User: What surface does this minibinder cover on its target, a flavodoxin domain-containing protein from Algiphilus sp.?

Target: MPTALILYASTHGQTEKIAGYMAGRLRAQGVGARALDVQAAELPQRWAEIDGLYTGGSLYVRRFQRALDAFIRQHRVALNAHPNAVFFSVSASAANAPGREAVAALVDAYLASVGWRPKKCVHFAGAVKYPRYGPLTRWMMQRISRKEGGGVDTHCIYEYTDWGAVDELLRRHTPR

Starting binder: QYERLDLDNSEEGRALAEAAYEVVANKNDPDAFARAVRRFIEVADQMGDEYFDEAYEYFNKYGVLDDQ

Structure prediction before any mutation:
Amino acid sequence: MPTALILYASTHGQTEKIAGYMAGRLRAQGVGARALDVQAAELPQRWAEIDGLYTGGSLYVRRFQRALDAFIRQHRVALNAHPNAVFFSVSASAANAPGREAVAALVDAYLASVGWRPKKCVHFAGAVKYPRYGPLTRWMMQRISRKEGGGVDTHCIYEYTDWGAVDELLRRHTPR
Amino acid sequence: QYERLDLDNSEEGRALAEAAYEVVANKNDPDAFARAVRRFIEVADQMGDEYFDEAYEYFNKYGVLDDQ
Repeated sequence: MPTALILYASTHGQTEKIAGYMAGRLRAQGVGARALDVQAAELPQRWAEIDGLYTGGSLYVRRFQRALDAFIRQHRVALNAHPNAVFFSVSASAANAPGREAVAALVDAYLASVGWRPKKCVHFAGAVKYPRYGPLTRWMMQRISRKEGGGVDTHCIYEYTDWGAVDELLRRHTPR
Repeated sequence: QYERLDLDNSEEGRALAEAAYEVVANKNDPDAFARAVRRFIEVADQMGDEYFDEAYEYFNKYGVLDDQ
């Protein structure tokens, strides 16, 4: 039975939600899949034995979580050595084609800066959860969203996730 | 110690740079940070989107945008 490991960092829950969904969909396809936070106290150690490796996080105000960054830098050699490693990003900006193109450029620069070249890179639409932000972050996210044609009511949560796009990744990139 | 945001020499550019510096300089004092953020927003809102990208990069550089 093929196995998969989805390692994620999540600040406001949307990336965790997507990672859990990925694991469930892979299990439905007969893959032994686990989704784990990169900060989990105990992570699997034998990555070479894992057929599918997915690592990702939220592009939050144009940066990834510090926990994700630390994880990638710590495990860069193993990530680069893995033949099936996939990076995925989650961001509200990826909800439309212009935003997704900008996200792709940011992610390419980021992966180059940390020295990781995954087999495949994908960008999922996420959410803007204004009530969960501090005032400075809320102000900045509103202005970014305004420029991108997204939701700007700071009393709302906007969920943009295209679950069909998540299904398409898993269909095209099934662990062996 | 934090570098100051380098904007133009207009009165508005200097006021925004000073307000942004106060946010970064007070990031470890919750009450002072909250006051600095309110002041920054007041200054920035009067300027529209001018210098938004510069302020964003500055705050990102010094880790004051929350992960929470």

Expert: It covers a target helix bearing Leu136, Trp139, Met140 and Arg143, and the neighbouring stretch from Val61 to Arg66, using its own second and third helices and its tail. All structures and binding effects here are computed, not measured, and may be mistaken. Each design makes swaps in the parent, the best binder so far.

User: Is it true that Ile41Phe + Phe52Trp leaves binding unaffected?

Expert: No, predicted binding drops sharply. In the parent, Ile41 rests on the target's Trp139, while Phe52 fits among its Trp139, Met140, Arg143 and Ile144. The variant has no reliable bound arrangement. Both replacements are bulkier, so crowding is plausible, though neither can be blamed alone.

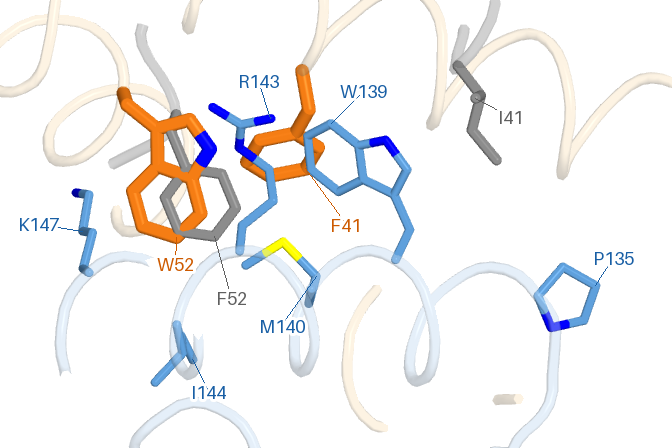
Phe52Trp and Ile41Phe near target Trp139, Met140 and Arg143, with old side chains gray, new ones orange and target residues blue. Dashes in these pictures mark polar contacts in a single prediction; only those that persist from model to model count as bonds in the text.

User: Does Phe52Leu + Phe59Tyr sacrifice binding strength?

Expert: Yes, modelled strength falls. On the binder's third helix, Leu52 keeps only target Arg143, losing Trp139, Met140 and Ile144. Tyr59 retains target Leu136 and Met140, reaches Val61 and hydrogen-bonds to Thr137. However, the binder shifts and its Leu65 loses its packing, so the losses seem to outweigh the gains.

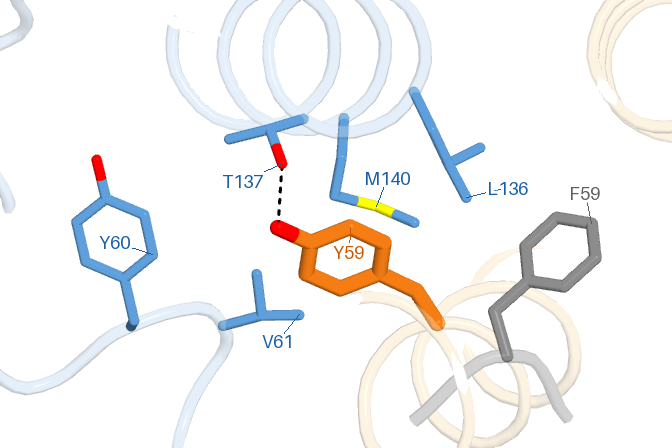
Phe59Tyr beside target Val61, Leu136, Thr137 and Met140.

User: Is Asn60Asp + Val64Lys + Asp67Thr likely to hurt the interaction?

Expert: Yes, it is predicted to hurt badly. The parent's Asn60 and Val64 only graze target Arg63 and Leu136, while its Asp67 forms a salt bridge with target Arg66. Threonine cannot keep that bridge, and lysine brings charge near a nonpolar patch. Either might explain why no convincing complex emerges.

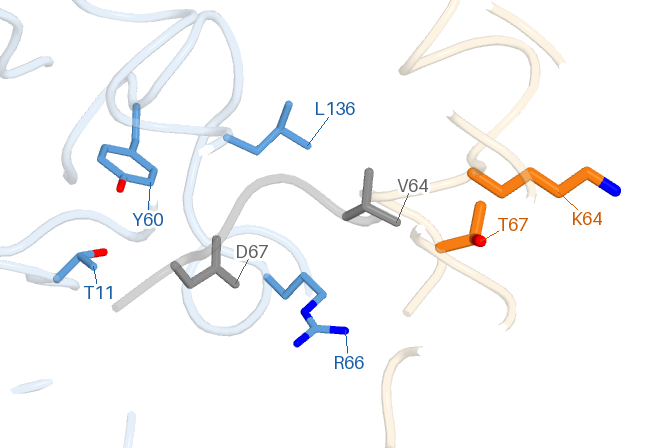
Asp67Thr and Val64Lys overlaid on the parent's pose, near target Arg66 and Leu136.

User: Does Ala44Ser + Phe52Asn + Phe59Glu improve binding?

Expert: No, computed binding is far worse. All three original residues lie against the target helix: Ala44 on its Trp139, Phe52 around its Met140, and Phe59 on its Leu136 and Met140. The variant's placement is uncertain, probably because polar side chains give up water there for little in return.

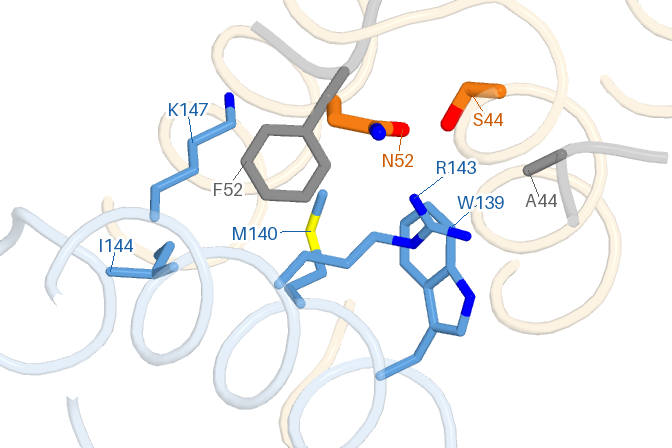
Phe52Asn and Ala44Ser overlaid on the parent's pose, near target Trp139, Met140 and Arg143.

User: Would Asn9Asp + Asp45Asn + Gln68Glu be preferred over the parent?

Expert: No, neither is expected to bind better, so the parent stays. Binder position 9 makes no lasting contact either way. Asn45 keeps the hydrogen bond to target Trp139 but loses the salt bridge to Arg143. At the binder's tip, Glu68 trades faint contacts for a backbone hydrogen bond with target Arg66. These effects may be small, or may cancel.

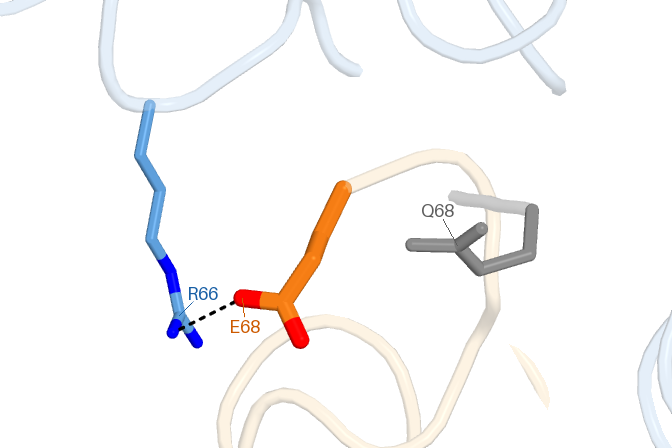
Gln68Glu beside target Arg66, with the parent overlaid on the new pose.

User: Is it true that Phe40Tyr + Asp45Asn + Tyr56Leu leaves binding unaffected?

Expert: No, predicted binding rises, and this design becomes the parent. Tyr40 covers target Leu136 and Trp139 as phenylalanine does, while Asn45 now only brushes target Trp139 and Arg143. Leu56 stays against target Val61 and Met140 and adds Arg62. It lacks tyrosine's hydrogen bond to the Val61 backbone, but the binder's Asn60 now supplies one. Leucine may let the third helix settle better, although its contribution is not isolated.

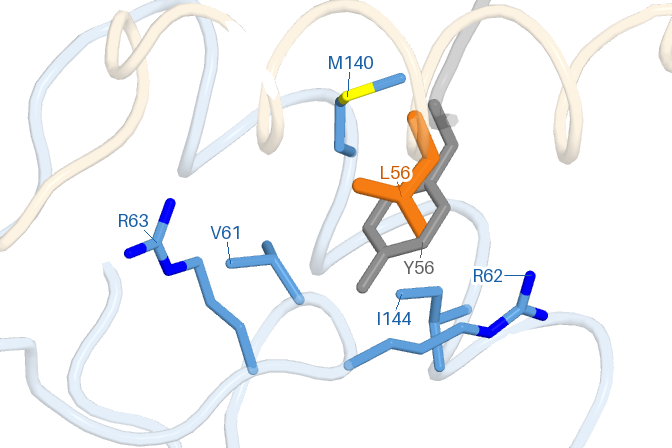
Tyr56Leu among target Val61, Arg62 and Met140.

User: Does Leu56Lys + Asp66Glu sacrifice binding strength?

Expert: Yes, much of the predicted strength goes, along with any dependable pose. Lysine puts a charge where Leu56 meets target Val61 and Met140. In the parent's tail, Asp66 touches target Tyr133 and hydrogen-bonds to Thr137 and the Gly134 backbone. Glutamate keeps the charge but may be too long for that geometry.

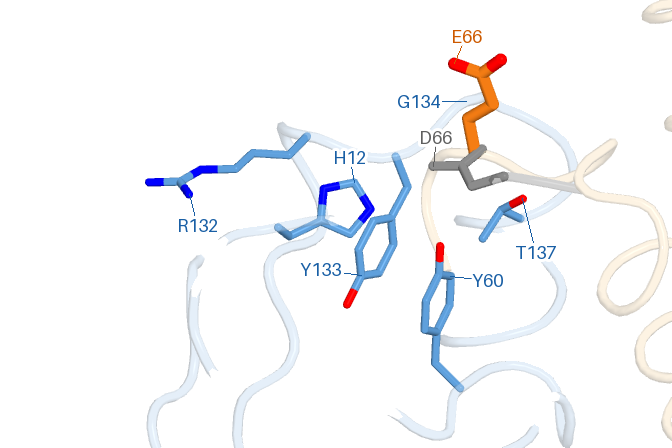
Asp66Glu overlaid on the parent's pose, near target Tyr133, Gly134 and Thr137.

User: Is Asn60Gln + Gln68Asn likely to hurt the interaction?

Expert: No, the modelled interaction stays about the same, and the parent is kept. Gln60 preserves the hydrogen bond to the target's Val61 backbone and the contact with Arg63, to which it adds a hydrogen bond. Asn68 loses a glancing contact with target Arg66. The extra bond brings no evident gain, perhaps because water competes for it.

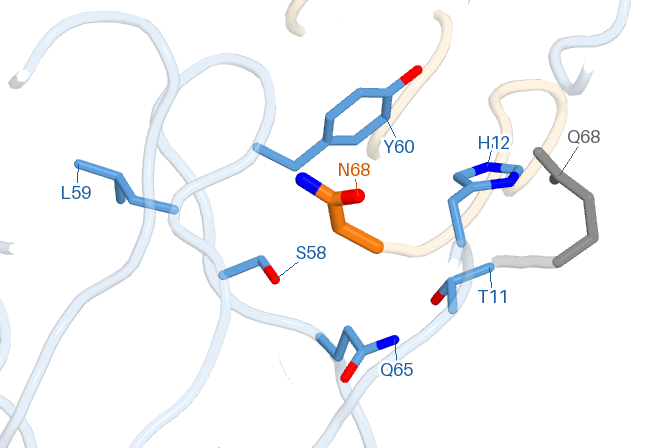
Gln68Asn near target Thr11, His12 and Tyr60, with the parent overlaid on the new pose.

User: Does Phe52Tyr + Gly63Tyr + Gln68Asn improve binding?

Expert: No, predicted binding is much worse, with no trustworthy placement. Gln68Asn appears tolerated in the previous design, which points toward the other swaps. Tyr52 adds a hydroxyl where phenylalanine nestles against target Trp139, Met140 and Ile144. The binder's Gly63 hardly reaches target Arg66, but may allow a turn in the tail that tyrosine resists.

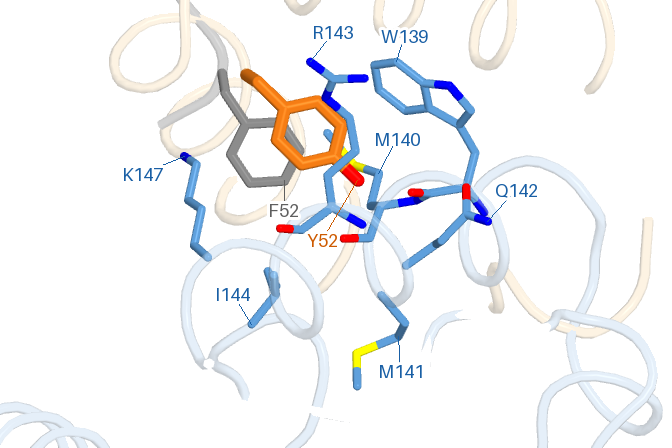
Phe52Tyr overlaid on the parent's pose, among target Trp139, Met140, Arg143 and Ile144.

User: Would Asp49Ala + Asp66Met be preferred over the parent?

Expert: No, the parent is expected to bind far better. Its Asp49, in the loop between the second and third helices, pairs with target Arg143 and touches Lys147. Alanine cannot make that salt bridge, and methionine is a poor substitute for Asp66 as a hydrogen-bond partner of target Thr137. Either loss could leave the variant without a clear pose.

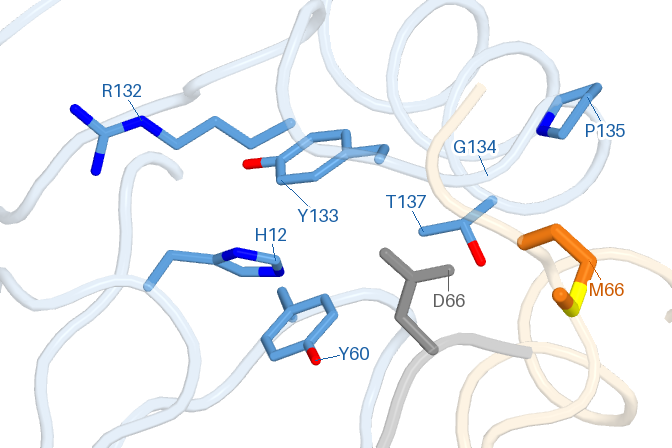
Asp66Met overlaid on the parent's pose, near target Tyr133, Gly134 and Thr137.

User: Is it true that Ala44Arg + Val64Arg leaves binding unaffected?

Expert: No, computed binding falls steeply. The parent's small Ala44 sits against target Trp139, and its Val64 skims target Leu136. The new contacts cannot be read reliably, but arginine may be too large at position 44, and added positive charge may suit this arginine-rich surface poorly.

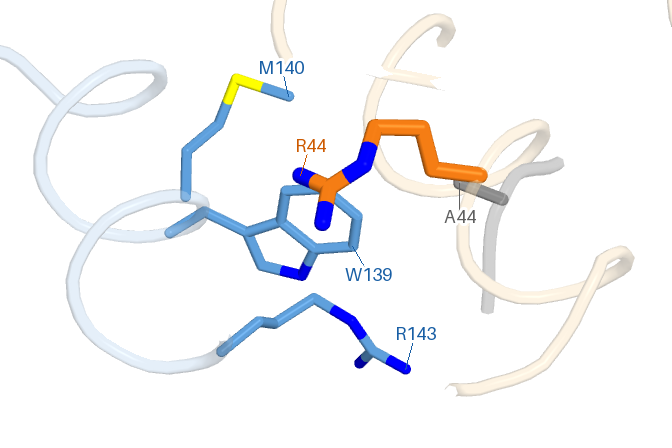
Ala44Arg overlaid on the parent's pose, beside target Trp139, Met140 and Arg143.

User: Does Ala55Ile + Phe59Ile sacrifice binding strength?

Expert: Yes, the predicted loss is large. Ile59 keeps target Met140 but no longer reaches Leu136, and binder position 55 merely exchanges a faint touch of target Met140 for one of Trp139. The binder's Tyr40 also loses target Trp139, and its Asp66 loses target Tyr133 and Gly134. Both swaps are nonpolar, suggesting that shape matters as well as hydrophobicity.

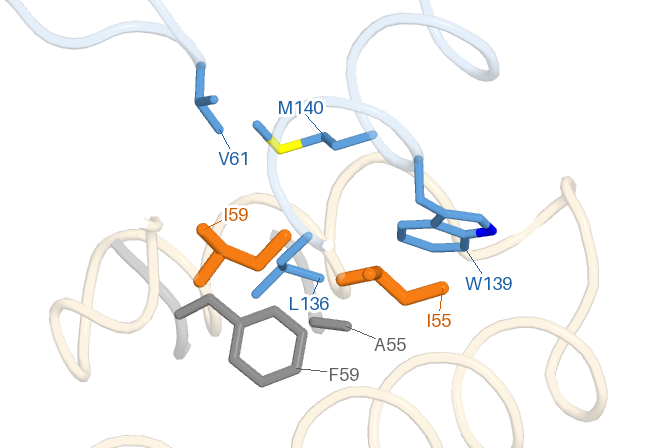
Phe59Ile and Ala55Ile near target Leu136, Trp139 and Met140.

User: Is Val37Ala + Phe59Arg + Leu65Lys likely to hurt the interaction?

Expert: Yes, severely in the prediction, which yields no settled complex. All three parent residues touch target Leu136, and Phe59 and Leu65 also cover target Met140. Shrinking one and charging the others probably dismantles the nonpolar cluster around that patch.

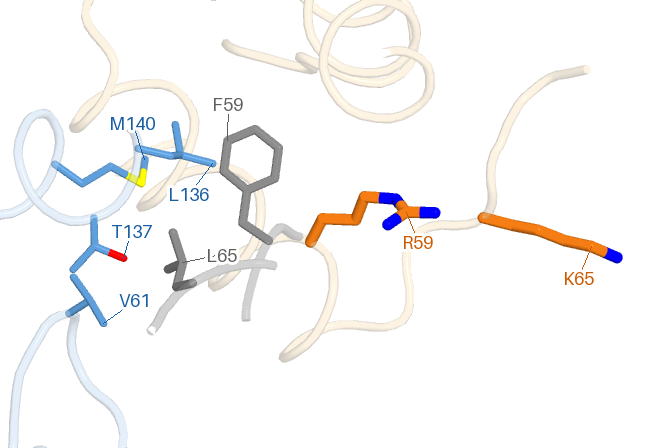
Leu65Lys and Phe59Arg overlaid on the parent's pose, near target Val61, Leu136 and Met140.

User: Does Ala17Gly + Asn45Asp improve binding?

Expert: No, it is predicted to be roughly neutral, and the parent stays. Position 17, on the binder's first helix, has no persistent target contact. Asp45 regains its hydrogen bond to target Trp139 and salt bridge to Arg143. As with the earlier neutral design containing Asp45Asn, that bridge seems to matter little.

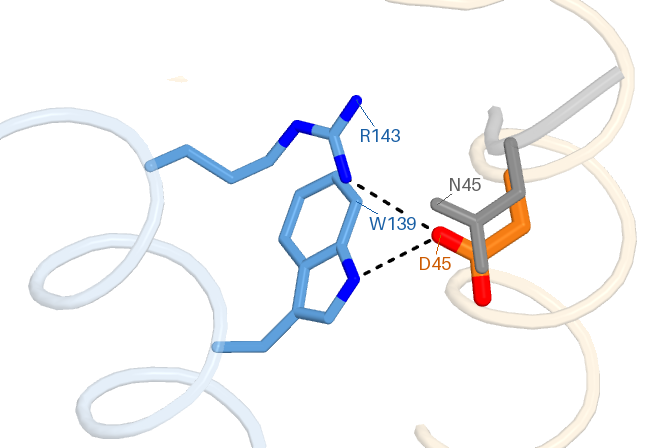
Asn45Asp beside target Trp139 and Arg143.

User: Would Val23Ala + Asp49Met + Leu56Ala be preferred over the parent?

Expert: No, modelled binding strongly favors the parent, and the variant cannot be placed with confidence. Met49 cannot form the salt bridge to target Arg143, and Ala56 offers less surface to target Val61, Arg62 and Met140. The binder's Val23 scarcely meets target Leu136, but might support the fold. Any of these could contribute.

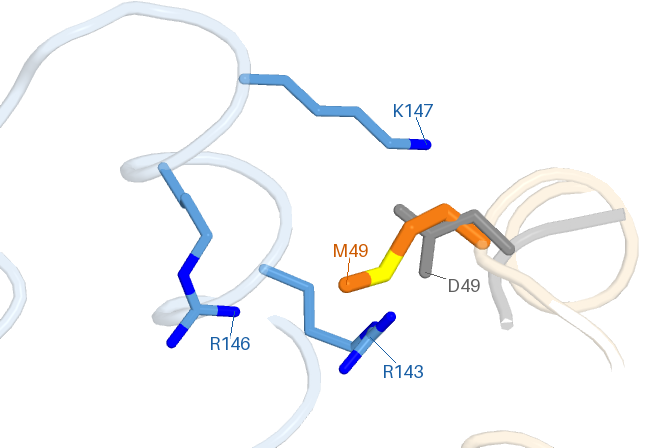
Asp49Met overlaid on the parent's pose, near target Arg143, Arg146 and Lys147.

User: Is it true that Leu65Phe + Gln68Glu leaves binding unaffected?

Expert: No, predicted binding rises, and both swaps are kept. Phe65 retains leucine's contacts with target Val61, Leu136 and Met140 and adds Thr137. Where Gln68 only grazes target Arg66, Glu68 lies against target Tyr60 and hydrogen-bonds to it and to Thr137. The binder's Asp66 leaves target Tyr133 and Gly134 for a salt bridge with Arg66. Fuller packing and a rearranged tail may both help. Gln68Glu also appears in an earlier neutral design, so any benefit from it may depend on context.

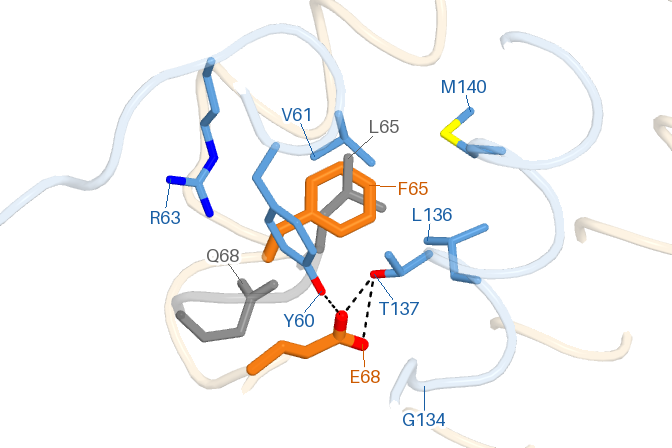
Leu65Phe and Gln68Glu among target Tyr60, Val61, Leu136, Thr137 and Met140.

User: Which design is best overall?

Expert: The one carrying Phe40Tyr + Asp45Asn + Tyr56Leu + Leu65Phe + Gln68Glu, which is predicted to bind far better than the start and has a confidently modelled interface.

Final binder: QYERLDLDNSEEGRALAEAAYEVVANKNDPDAFARAVRRYIEVANQMGDEYFDEALEYFNKYGVFDDE

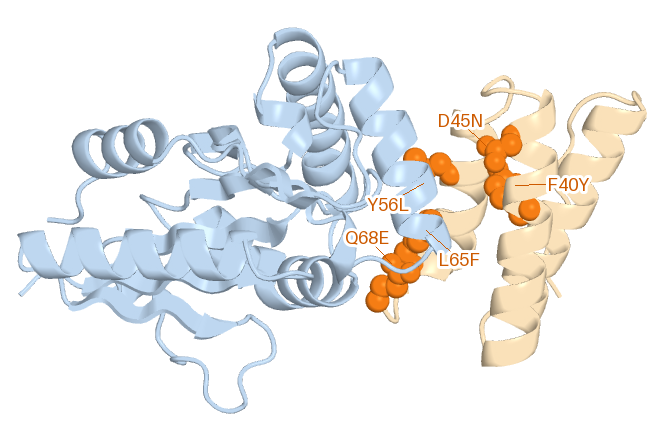
The whole final complex, with the target pale blue, the binder pale orange and side chains that differ from the start as orange spheres.

User: What does this target want from a binder?

Expert: The predictions favor a closely fitted nonpolar face over the target's Val61, Leu136, Trp139 and Met140. On the binder, that means phenylalanine at 52 and 59, leucine at 56, a large hydrophobe such as phenylalanine at 65 and an aromatic ring at 40, supported by Val37, Ile41 and a small Ala44.

Around that face, they favor acidic and polar partners: binder Asp49 for target Arg143, Asp53 for target Arg62 and Lys147, Asp66 for target Arg66, and Glu68 for target Tyr60 and Thr137. Binder position 60 appears to accept asparagine or glutamine, and 45 asparagine or aspartate.

They disfavor charged or strongly polar side chains in the nonpolar face, reshaping the binder's Phe52 or Phe59, adding positive charge, and replacing its Asp49 or Asp66. Because every design combines swaps, each preference at a single position remains an inference.